# Mutating a minibinder against bacteriophage lambda head decoration protein D

The target was bacteriophage lambda head decoration protein D, from unclassified Candidatus Kentron.

Target sequence: MATYHEPINLQDLLLHEIHPPWSRDKKPLLEGNVCVMGEVFSLVDGKYRPFDPAGAGDAGIAHSVSTEAVDATDEDKPVVATARGAMLDVDQLVWPDGITEVQKAAALVQLDARGIKTVTTLS

Starting binder sequence: SEEEEMLRNFKLFVEAYKDSEKILKELEEMVLEMMEEYPDYYDPEFLREMYEYIRERLRALAQ

This is the structural model for those sequences.
Amino acid sequence: MATYHEPINLQDLLLHEIHPPWSRDKKPLLEGNVCVMGEVFSLVDGKYRPFDPAGAGDAGIAHSVSTEAVDATDEDKPVVATARGAMLDVDQLVWPDGITEVQKAAALVQLDARGIKTVTTLS
Amino acid sequence: SEEEEMLRNFKLFVEAYKDSEKILKELEEMVLEMMEEYPDYYDPEFLREMYEYIRERLRALAQ
């Protein structure tokens, strides 16, 4: 039985945030993608997409974390992500299928380097 | 209040990144921007406390 659940609302994911206007960025989610709250993004050519741990260049760098669900299947859509000055519940992050624990750890280091801390909370 | 909560979170992050000159300088720039762009919005004592806090930590890191 799996006891994990997806974030119900932003306060489950975003535990602390210094200053929302400074901490969050709004950028296009690249056409062809659907994201959910907590999804780890890479930033490629000014657009977000789901982080790809095997990706080349910027596609393989964990950059920001989505604060909302967005469906950009048919065209680029704006999405708000936390990009700095935030502390997130690590168990609420949404990862690509097949990601390993080593790859997650590397991504968390990348987020930390940008000022995005991750912590485990009591559930 | 919102300012009290922001100050608590600011101090939390300054301490969490106490060894990162890069992040601390970004936090200092945020405070300076708040002081310059929004001089009448925030309590001047609040802004001063944020600035003095980050400056003290930056001085400590430089030593």
């Amino acid at each position: 039985m799996a006891t994990y659940h997806e974030p119900i609302n932003l306060q489950d994911l975003l535990l602390h945030e210094i200053h929302p206007p400074w901490s969050r960025d709004k950028k296009p989610l690249l056409e062809g993608n659907v994201c959910v709250m907590g999804e780890v993004f890479s930033l490629v050519d000014g657009k977000y997409r789901p982080f790809d741990p095997a990706g080349a260049g910027d596609a393989g760098i964990a950059h920001s974390v989505s604060t909302e669900a967005v469906d950009a299947t048919d065209e680029d859509k704006p999405v708000v992500a936390t990009a700095r000055g935030a502390m997130l519940d690590v168990d609420q992050l949404v990862w690509p299928d097949g990601i390993t624990e080593v790859q997650k750890a590397a991504a968390l280091v990348q987020l930390d380097a940008r000022g995005i801390k991750t912590v485990t909370t009591l559930s | 209040s919102e300012e009290e909560e922001m100050l608590r979170n600011f101090k939390l992050f300054v301490e969490a990144y106490k060894d990162s000159e890069k992040i601390l300088k970004e936090l200092e720039e945020m405070v300076l921007e708040m002081m310059e762009e929004y001089p009448d919005y925030y309590d001047p004592e609040f802004l001063r406390e944020m600035y003095e806090y980050i400056r003290e930590r930056l001085r400590a890191l430089a030593q």

All structures and effects on binding described here were computed, not measured.

## 1. Positions 12, 17 and 30

The mutant p.Leu12Ile + p.Tyr17His + p.Met30Glu gave a large predicted loss against the starting design. It could not be placed reliably on the target. In the starting binder, Leu12 lay against target His16 and Met87, Tyr17 hydrogen-bonded to the backbone of target Asp112 and Ile116, and Met30 covered target Ile18, His19 and Trp22. A charge on that largely nonpolar patch may have been costly.

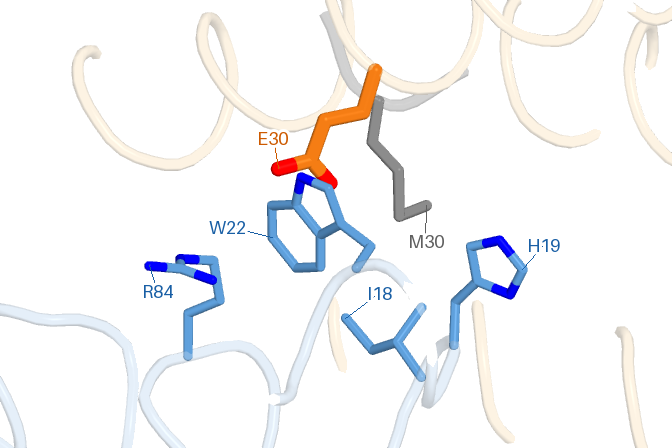
Mutation p.Met30Glu, overlaid on the earlier pose near target Ile18, His19, Trp22 and Arg84, with the old side chain gray, the new one orange and target residues blue. Only one of the repeated predictions is pictured each time, with dashes for its possible hydrogen bonds; the description keeps to bonds found in a majority of the models.

## 2. Positions 30 and 38

With p.Met30Phe + p.Tyr38Glu, predicted binding was improved. Phe30 kept methionine's partners, target Ile18, His19 and Trp22, and its flat ring plausibly suited their aliphatic and aromatic surfaces. Loop position 38 made no lasting target contact in either form. Binder Met6 gained contact with target His19, while binder Phe10 loosened from target Ile18. This mutant became the running best.

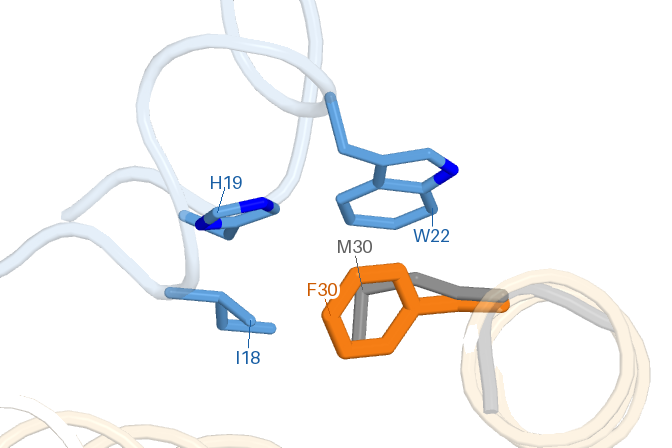
Mutation p.Met30Phe with target Ile18, His19 and Trp22.

## 3. Positions 9 and 23

The pair p.Asn9Asp + p.Ile23Val ranked far lower than the running best. In the first helix, Asp9 retained asparagine's hydrogen bond to target His16 but lost the one to the target's Glu17 backbone. In the second, Ile23 had grazed target Ala113, Arg114 and Gly115, and the shorter valine no longer reached Arg114. These modest changes did not clearly explain so large a drop.

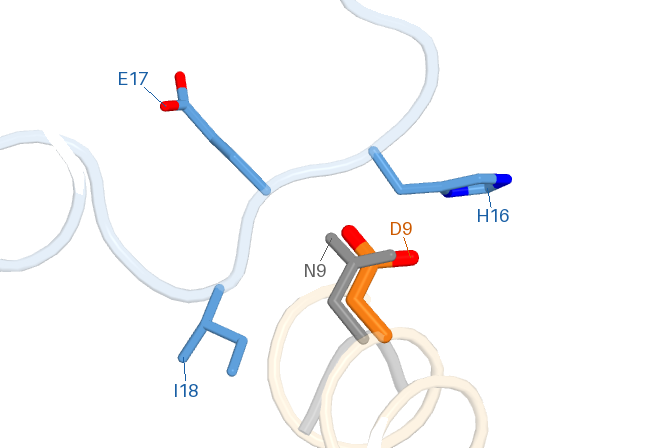
Mutation p.Asn9Asp with target His16, Glu17 and Ile18.

## 4. Positions 6, 23 and 42

Combining p.Met6Ile + p.Ile23Val + p.Tyr42Pro was predicted to be strongly deleterious. No dependable binding mode emerged. Binder Met6 had rested on target His19, which loop residue Tyr42 only brushed. A branched isoleucine may have lacked methionine's reach, and proline may have bent the loop. Val23 had now appeared in two poor mutants, though never alone.

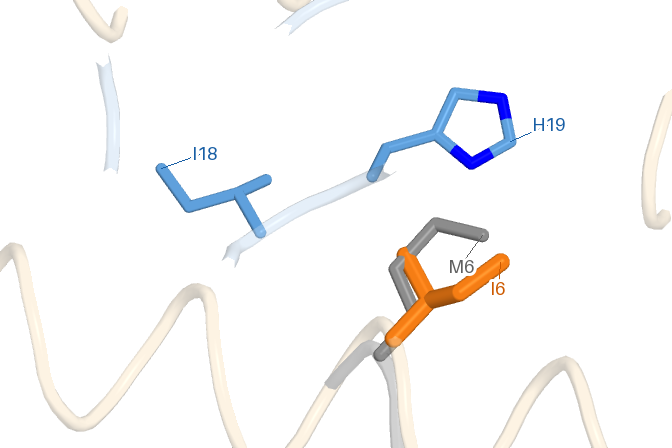
Mutation p.Met6Ile with target Ile18 and His19.

## 5. Positions 6, 12 and 22

The mutant p.Met6Phe + p.Leu12Tyr + p.Lys22Glu came out far behind in the prediction. Its position on the target was uncertain. Tyrosine may have been too bulky for binder Leu12's place against target His16 and Met87. Binder Lys22 had hydrogen-bonded to the backbone of target Ala113, and glutamate cannot donate such a bond.

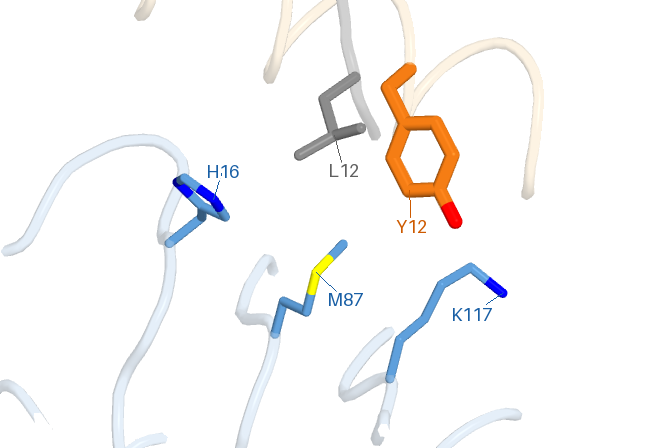
Mutation p.Leu12Tyr with target His16, Met87 and Lys117.

## 6. Positions 10, 12 and 42

A large predicted loss followed p.Phe10Ala + p.Leu12Asp + p.Tyr42Glu. The model found no convincing arrangement for the complex. Binder Phe10 and Tyr42 had touched the target only lightly, though they may have supported the binder's fold. Aspartate at position 12 seemed a likely liability, replacing a nonpolar contact with target Met87 by a short, charged group.

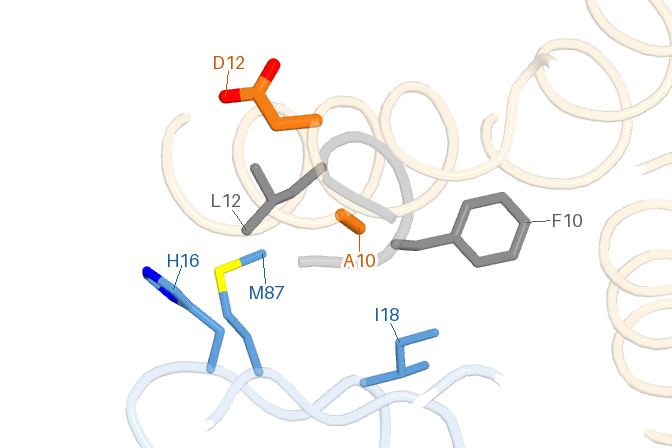
Mutations p.Leu12Asp and p.Phe10Ala, overlaid on the earlier pose near target His16, Ile18 and Met87.

## 7. Positions 10, 27, 30 and 42

Predicted binding was sharply reduced by p.Phe10Tyr + p.Leu27Asn + p.Phe30His + p.Tyr42Thr. No reliable pose was obtained. Binder Leu27 and Phe30, about a helical turn apart, had both leaned on target Trp22. Making both more polar probably weakened that hydrophobic cover, although the other mutations could have contributed.

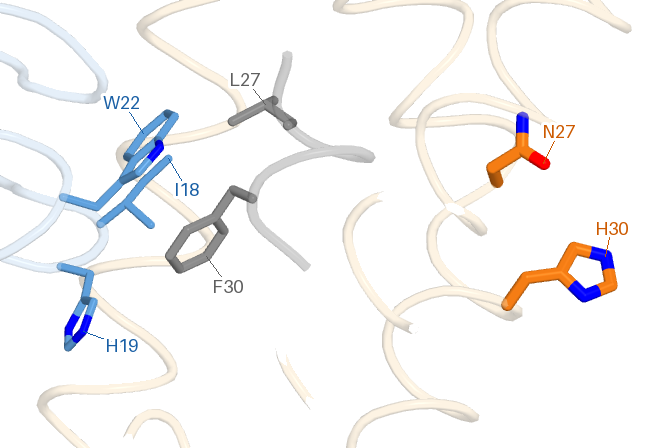
Mutations p.Phe30His and p.Leu27Asn, overlaid on the earlier pose near target Ile18, His19 and Trp22.

## 8. Positions 9, 13, 26 and 27

The mutant p.Asn9His + p.Phe13Val + p.Glu26Asp + p.Leu27Ala ranked much lower. It had no well-defined placement. Binder Phe13 had spanned target His16, Ile18, Gly85, Ala86 and Met87, and valine may have been too short for that surface. Ala27 likewise offered little to target Trp22, which binder Glu26 had only skimmed. His9 put asparagine's hydrogen bonds at risk.

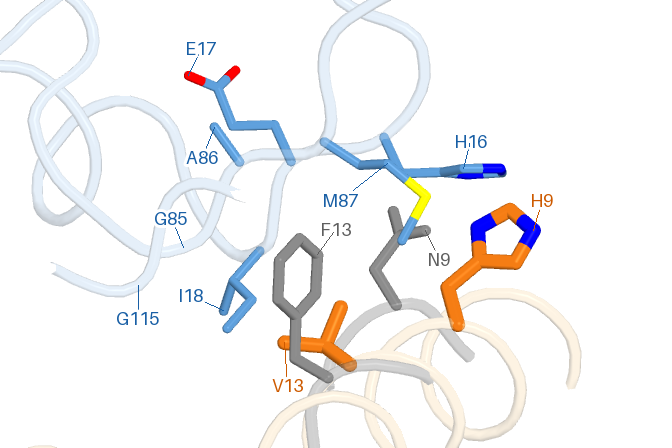
Mutations p.Phe13Val and p.Asn9His, overlaid on the earlier pose near target His16, Glu17, Ile18, Gly85, Ala86, Met87 and Gly115.

## 9. Positions 17, 27, 33 and 42

For p.Tyr17Leu + p.Leu27Lys + p.Glu33Gln + p.Tyr42Gln, the predicted loss was large. The docking was again unresolved. Leucine removed the binder ring that had lain across target Asp112, Gly115 and Lys117, and Lys27 replaced a nonpolar neighbor of target Trp22 with a charged one. Either seemed a likelier cause than the peripheral mutations at 33 and 42.

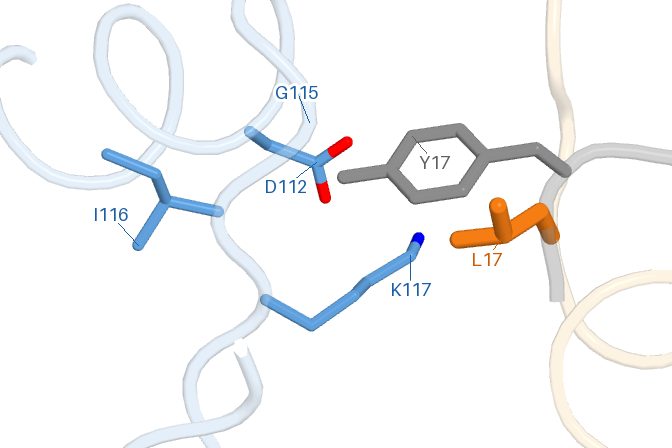
Mutation p.Tyr17Leu, overlaid on the earlier pose near target Asp112, Gly115, Ile116 and Lys117.

## 10. Positions 6 and 41

The pair p.Met6Phe + p.Tyr41Glu came out behind in the prediction. Binder Phe6 reached target Ile18 as well as methionine's partner, His19, while loop position 41 had no stable target contact before or after. The contacts did not explain the loss, and the design from mutant 2 remained the running best.

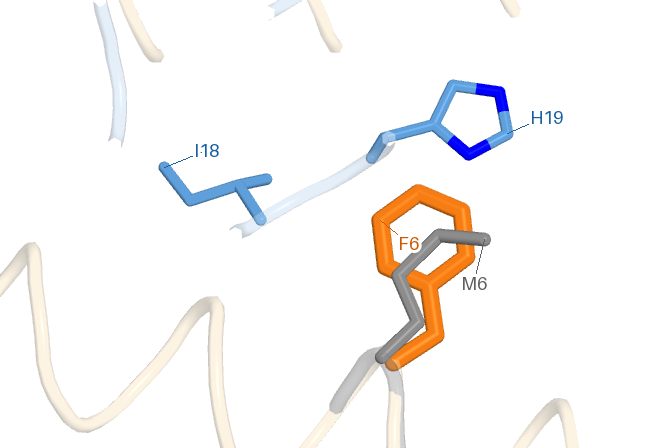
Mutation p.Met6Phe with target Ile18 and His19.

## 11. Positions 5, 9, 13 and 17

The combination p.Glu5Arg + p.Asn9Asp + p.Phe13Leu + p.Tyr17Phe was predicted to be beneficial. Where binder Glu5 had made no lasting contact, arginine, a long hydrogen-bond donor, reached the backbone of target Glu17 and Ile18. Asp9 this time kept the bonds to target His16 and Glu17. Leu13 covered less than phenylalanine but held target Ile18, Gly85 and Ala86.

Binder Phe17 gave up tyrosine's hydrogen bonds yet lay against target Asp112, Gly115, Ile116 and Lys117. The neighboring binder Ala16 gained a backbone hydrogen bond to that lysine, and binder Met6 and Phe10 settled against target Ile18. No mutation could be credited alone, and all four entered the running best.

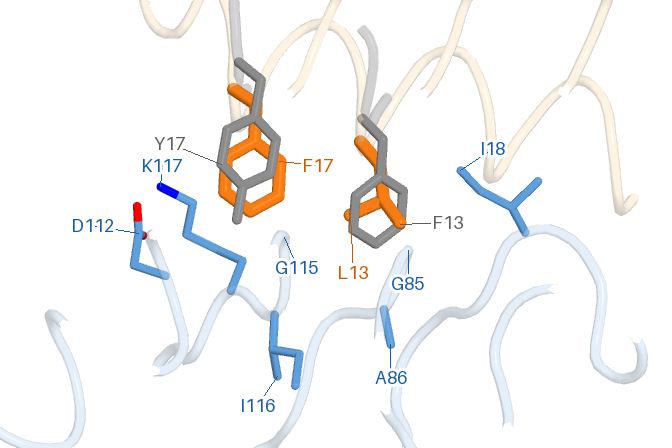
Mutations p.Phe13Leu and p.Tyr17Phe with target Ile18, Gly85, Ala86, Asp112, Gly115, Ile116 and Lys117.

## 12. Positions 9 and 33

With p.Asp9Asn + p.Glu33Lys, predicted binding was essentially unchanged. Binder Asn9 reproduced aspartate's contacts with target His16 and Glu17, suggesting that size and hydrogen bonding mattered more here than charge. Lys33 lost a faint contact with target Trp22, and binder Arg5 lost its bond to the target's Ile18 backbone. Neither mutation was retained.

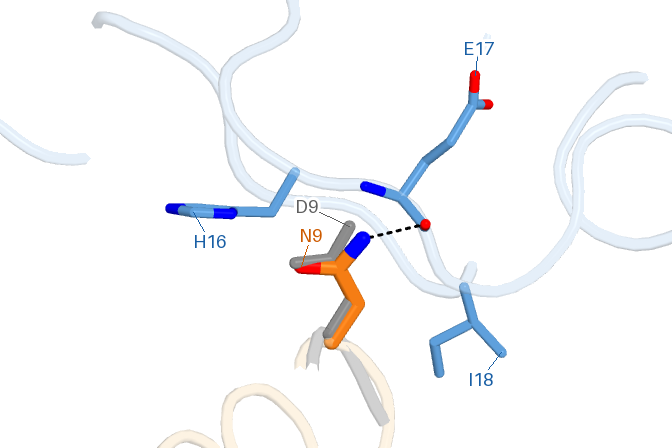
Mutation p.Asp9Asn with target His16, Glu17 and Ile18.

## 13. Positions 16, 17 and 27

The mutant p.Ala16Lys + p.Phe17Val + p.Leu27Phe ranked far lower. The binder shifted on the target. Its Lys16 formed a salt bridge with target Asp112 in place of alanine's contacts with Lys117, Val17 met only target Arg114, and Phe27 lay against target Arg84 instead of Trp22. Binder Arg5 and Asp9 lost bonds to target Glu17 and His16, respectively. The new salt bridge apparently did not compensate for the displacement.

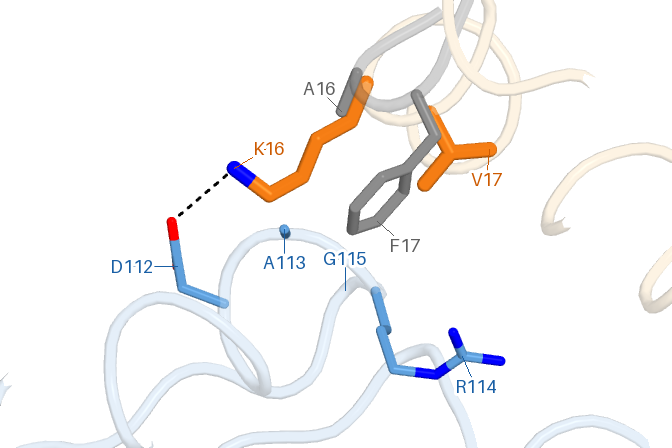
Mutations p.Phe17Val and p.Ala16Lys near target Asp112, Ala113, Arg114 and Gly115, with the old binder overlaid on the new pose.

## 14. Positions 5 and 17

Introducing p.Arg5Thr + p.Phe17Tyr produced a predicted loss. Binder Thr5, probably too short, made neither of arginine's bonds to the target backbone. Tyr17 restored hydrogen bonds to target Asp112 and Ile116, but binder Ala16 parted from target Lys117 and binder Leu12 from target Met87. The cost could have come from either mutation.

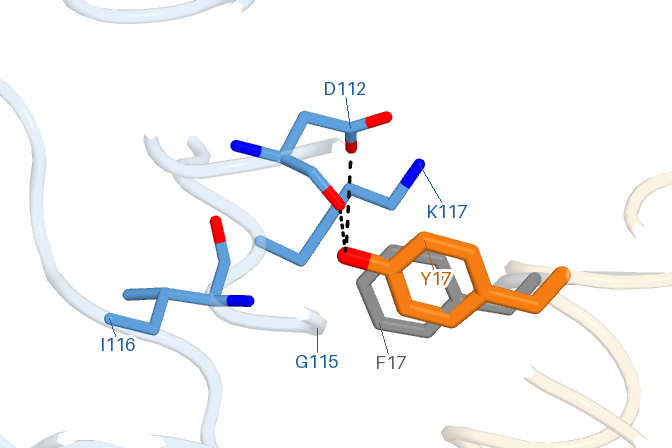
Mutation p.Phe17Tyr with target Asp112, Gly115, Ile116 and Lys117.

## 15. Positions 6, 17 and 42

The set p.Met6Thr + p.Phe17Gln + p.Tyr42Ile was strongly deleterious in the prediction. It yielded no trustworthy complex. Binder Met6 had covered target Ile18 and His19, and Phe17 had lain over target Gly115 and its neighbors. Smaller, polar replacements probably served both surfaces poorly.

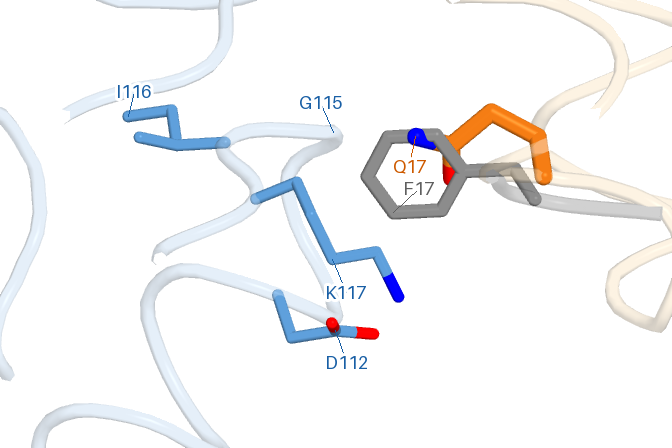
Mutation p.Phe17Gln, overlaid on the earlier pose near target Asp112, Gly115, Ile116 and Lys117.

## 16. Positions 12, 27 and 34

A predicted gain came with p.Leu12Ile + p.Leu27Phe + p.Met34Leu. Binder Ile12 kept leucine's contacts with target His16 and Met87. Phe27 extended beyond target Trp22 to Ile18 and Gly85, plausibly filling the hydrophobic surface better. Leu34 just reached target His19, which methionine no longer held. Binder Leu13 also gained target Glu17, while binder Met6 lost target Ile18.

This mutant became the running best. Ile12 and Phe27 had each appeared in a much poorer mutant, so a losing combination did not rule out its individual mutations.

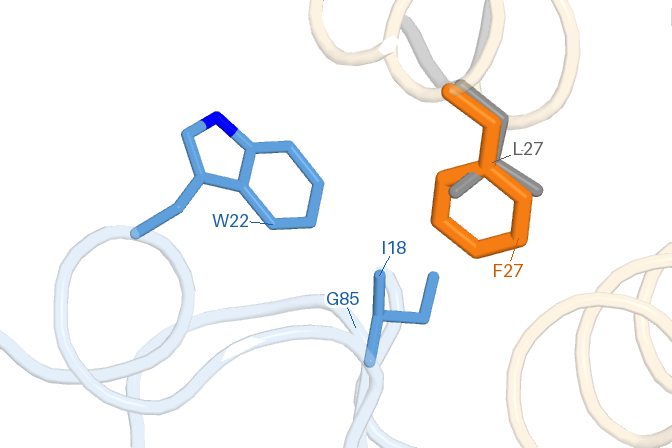
Mutation p.Leu27Phe with target Ile18, Trp22 and Gly85.

## 17. Positions 9 and 17

Predicted binding fell steeply with p.Asp9His + p.Phe17Leu. The binder's placement became unreliable. Histidine may have been too large to reproduce Asp9's bonds to target His16 and Glu17. Leucine was still hydrophobic but lacked the flat ring that had rested over target Gly115.

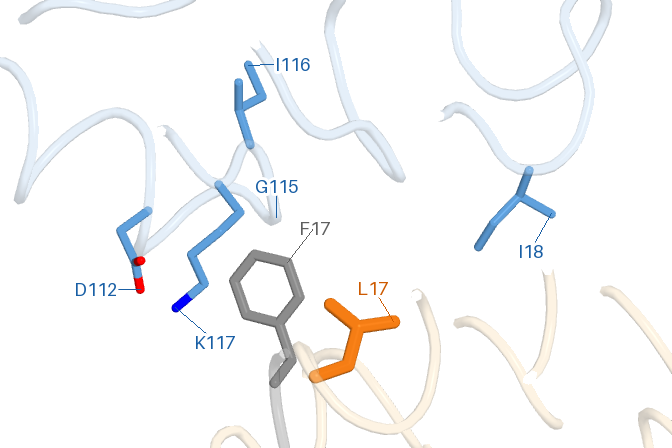
Mutation p.Phe17Leu, overlaid on the earlier pose near target Ile18, Asp112, Gly115, Ile116 and Lys117.

## 18. Positions 5, 17, 23 and 30

The mutant p.Arg5His + p.Phe17Tyr + p.Ile23Tyr + p.Phe30Val came out far behind in the prediction. Both new tyrosines hydrogen-bonded to the target backbone between Asp112 and Lys117, and binder Leu34 and Tyr41 settled on target His19. However, binder His5 made no lasting contact, Val30 lost target Ile18, Met6 left target His19, and Asp9 left target Glu17. Bonds added on one side seemingly could not offset losses on the other.

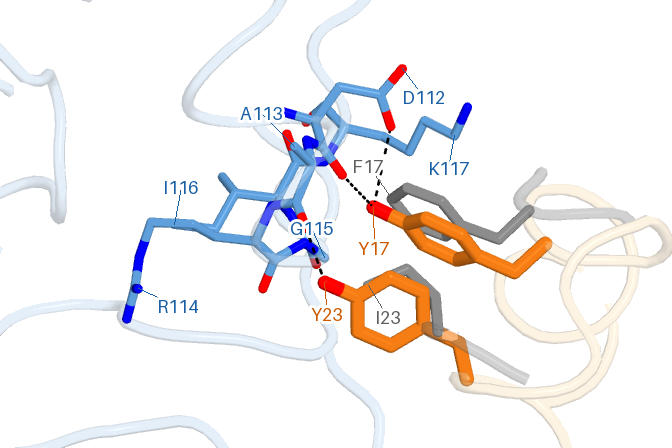
Mutations p.Phe17Tyr and p.Ile23Tyr with target Asp112, Ala113, Arg114, Gly115, Ile116 and Lys117.

## 19. Positions 17 and 30

The pair p.Phe17Val + p.Phe30Met ranked lower. Of phenylalanine's partners, binder Val17 kept only target Lys117, and Met30 held target His19 and Trp22 but missed Ile18. Binder Lys22 lost its bond to target Ala113, while binder Leu34 moved against target His19. Reduced coverage after removing both rings was the likely cause.

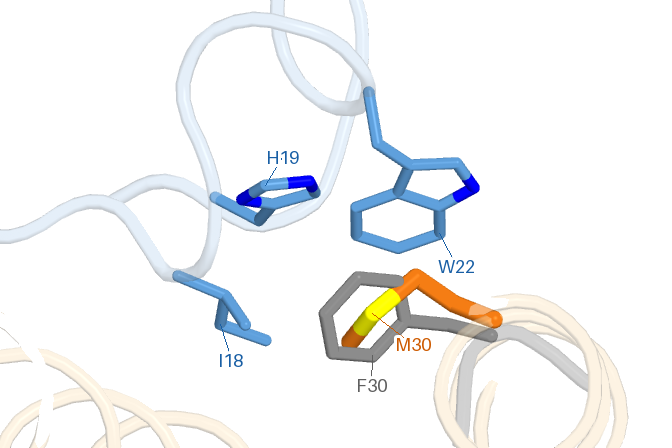
Mutation p.Phe30Met with target Ile18, His19 and Trp22.

## What the predictions favor

The overall best was mutant 16, which also carried the mutations of mutants 2 and 11. It ranked far higher than the starting design, with a confidently modelled interface.

Final binder sequence: SEEERMLRDFKILVEAFKDSEKILKEFEEFVLELMEEEPDYYDPEFLREMYEYIRERLRALAQ

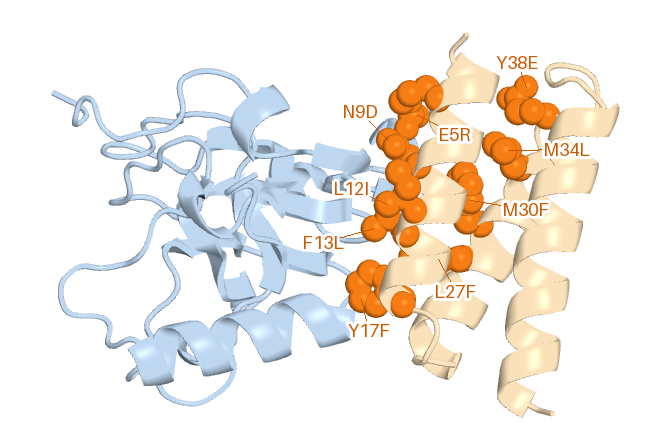
The final complex, with the target pale blue, the binder pale orange and side chains that differ from the start shown as orange spheres.

Because mutations always came in groups, the preferences at individual positions remained inferences.

Along the binder's first helix, the predictions favored a long donor, arginine, at position 5 for the backbone of target Glu17 and Ile18. Position 9 suited aspartate or asparagine, hydrogen-bonded to target His16 and Glu17. Nonpolar residues completed this face: Met6 on target His19, Phe10 on Ile18, leucine or isoleucine at 12 on His16 and Met87, and leucine or phenylalanine at 13 over Ile18, Gly85 and Ala86. Binder Ala16 sat against target Lys117, and position 17 favored a large ring over target Gly115, with phenylalanine in the best design.

Along the second helix, the favored design had phenylalanines at 27 and 30 covering target Ile18 and Trp22. Binder Lys22 bonded to the backbone of target Ala113, and binder Ile23 lay against target Arg114 and Gly115.

The predictions disfavored combinations that put smaller side chains at binder position 17, polar or charged ones at 12, 27 or 30, or histidine at 9. They also argued against trading the established contacts around target His16 to His19 for new polar bonds elsewhere.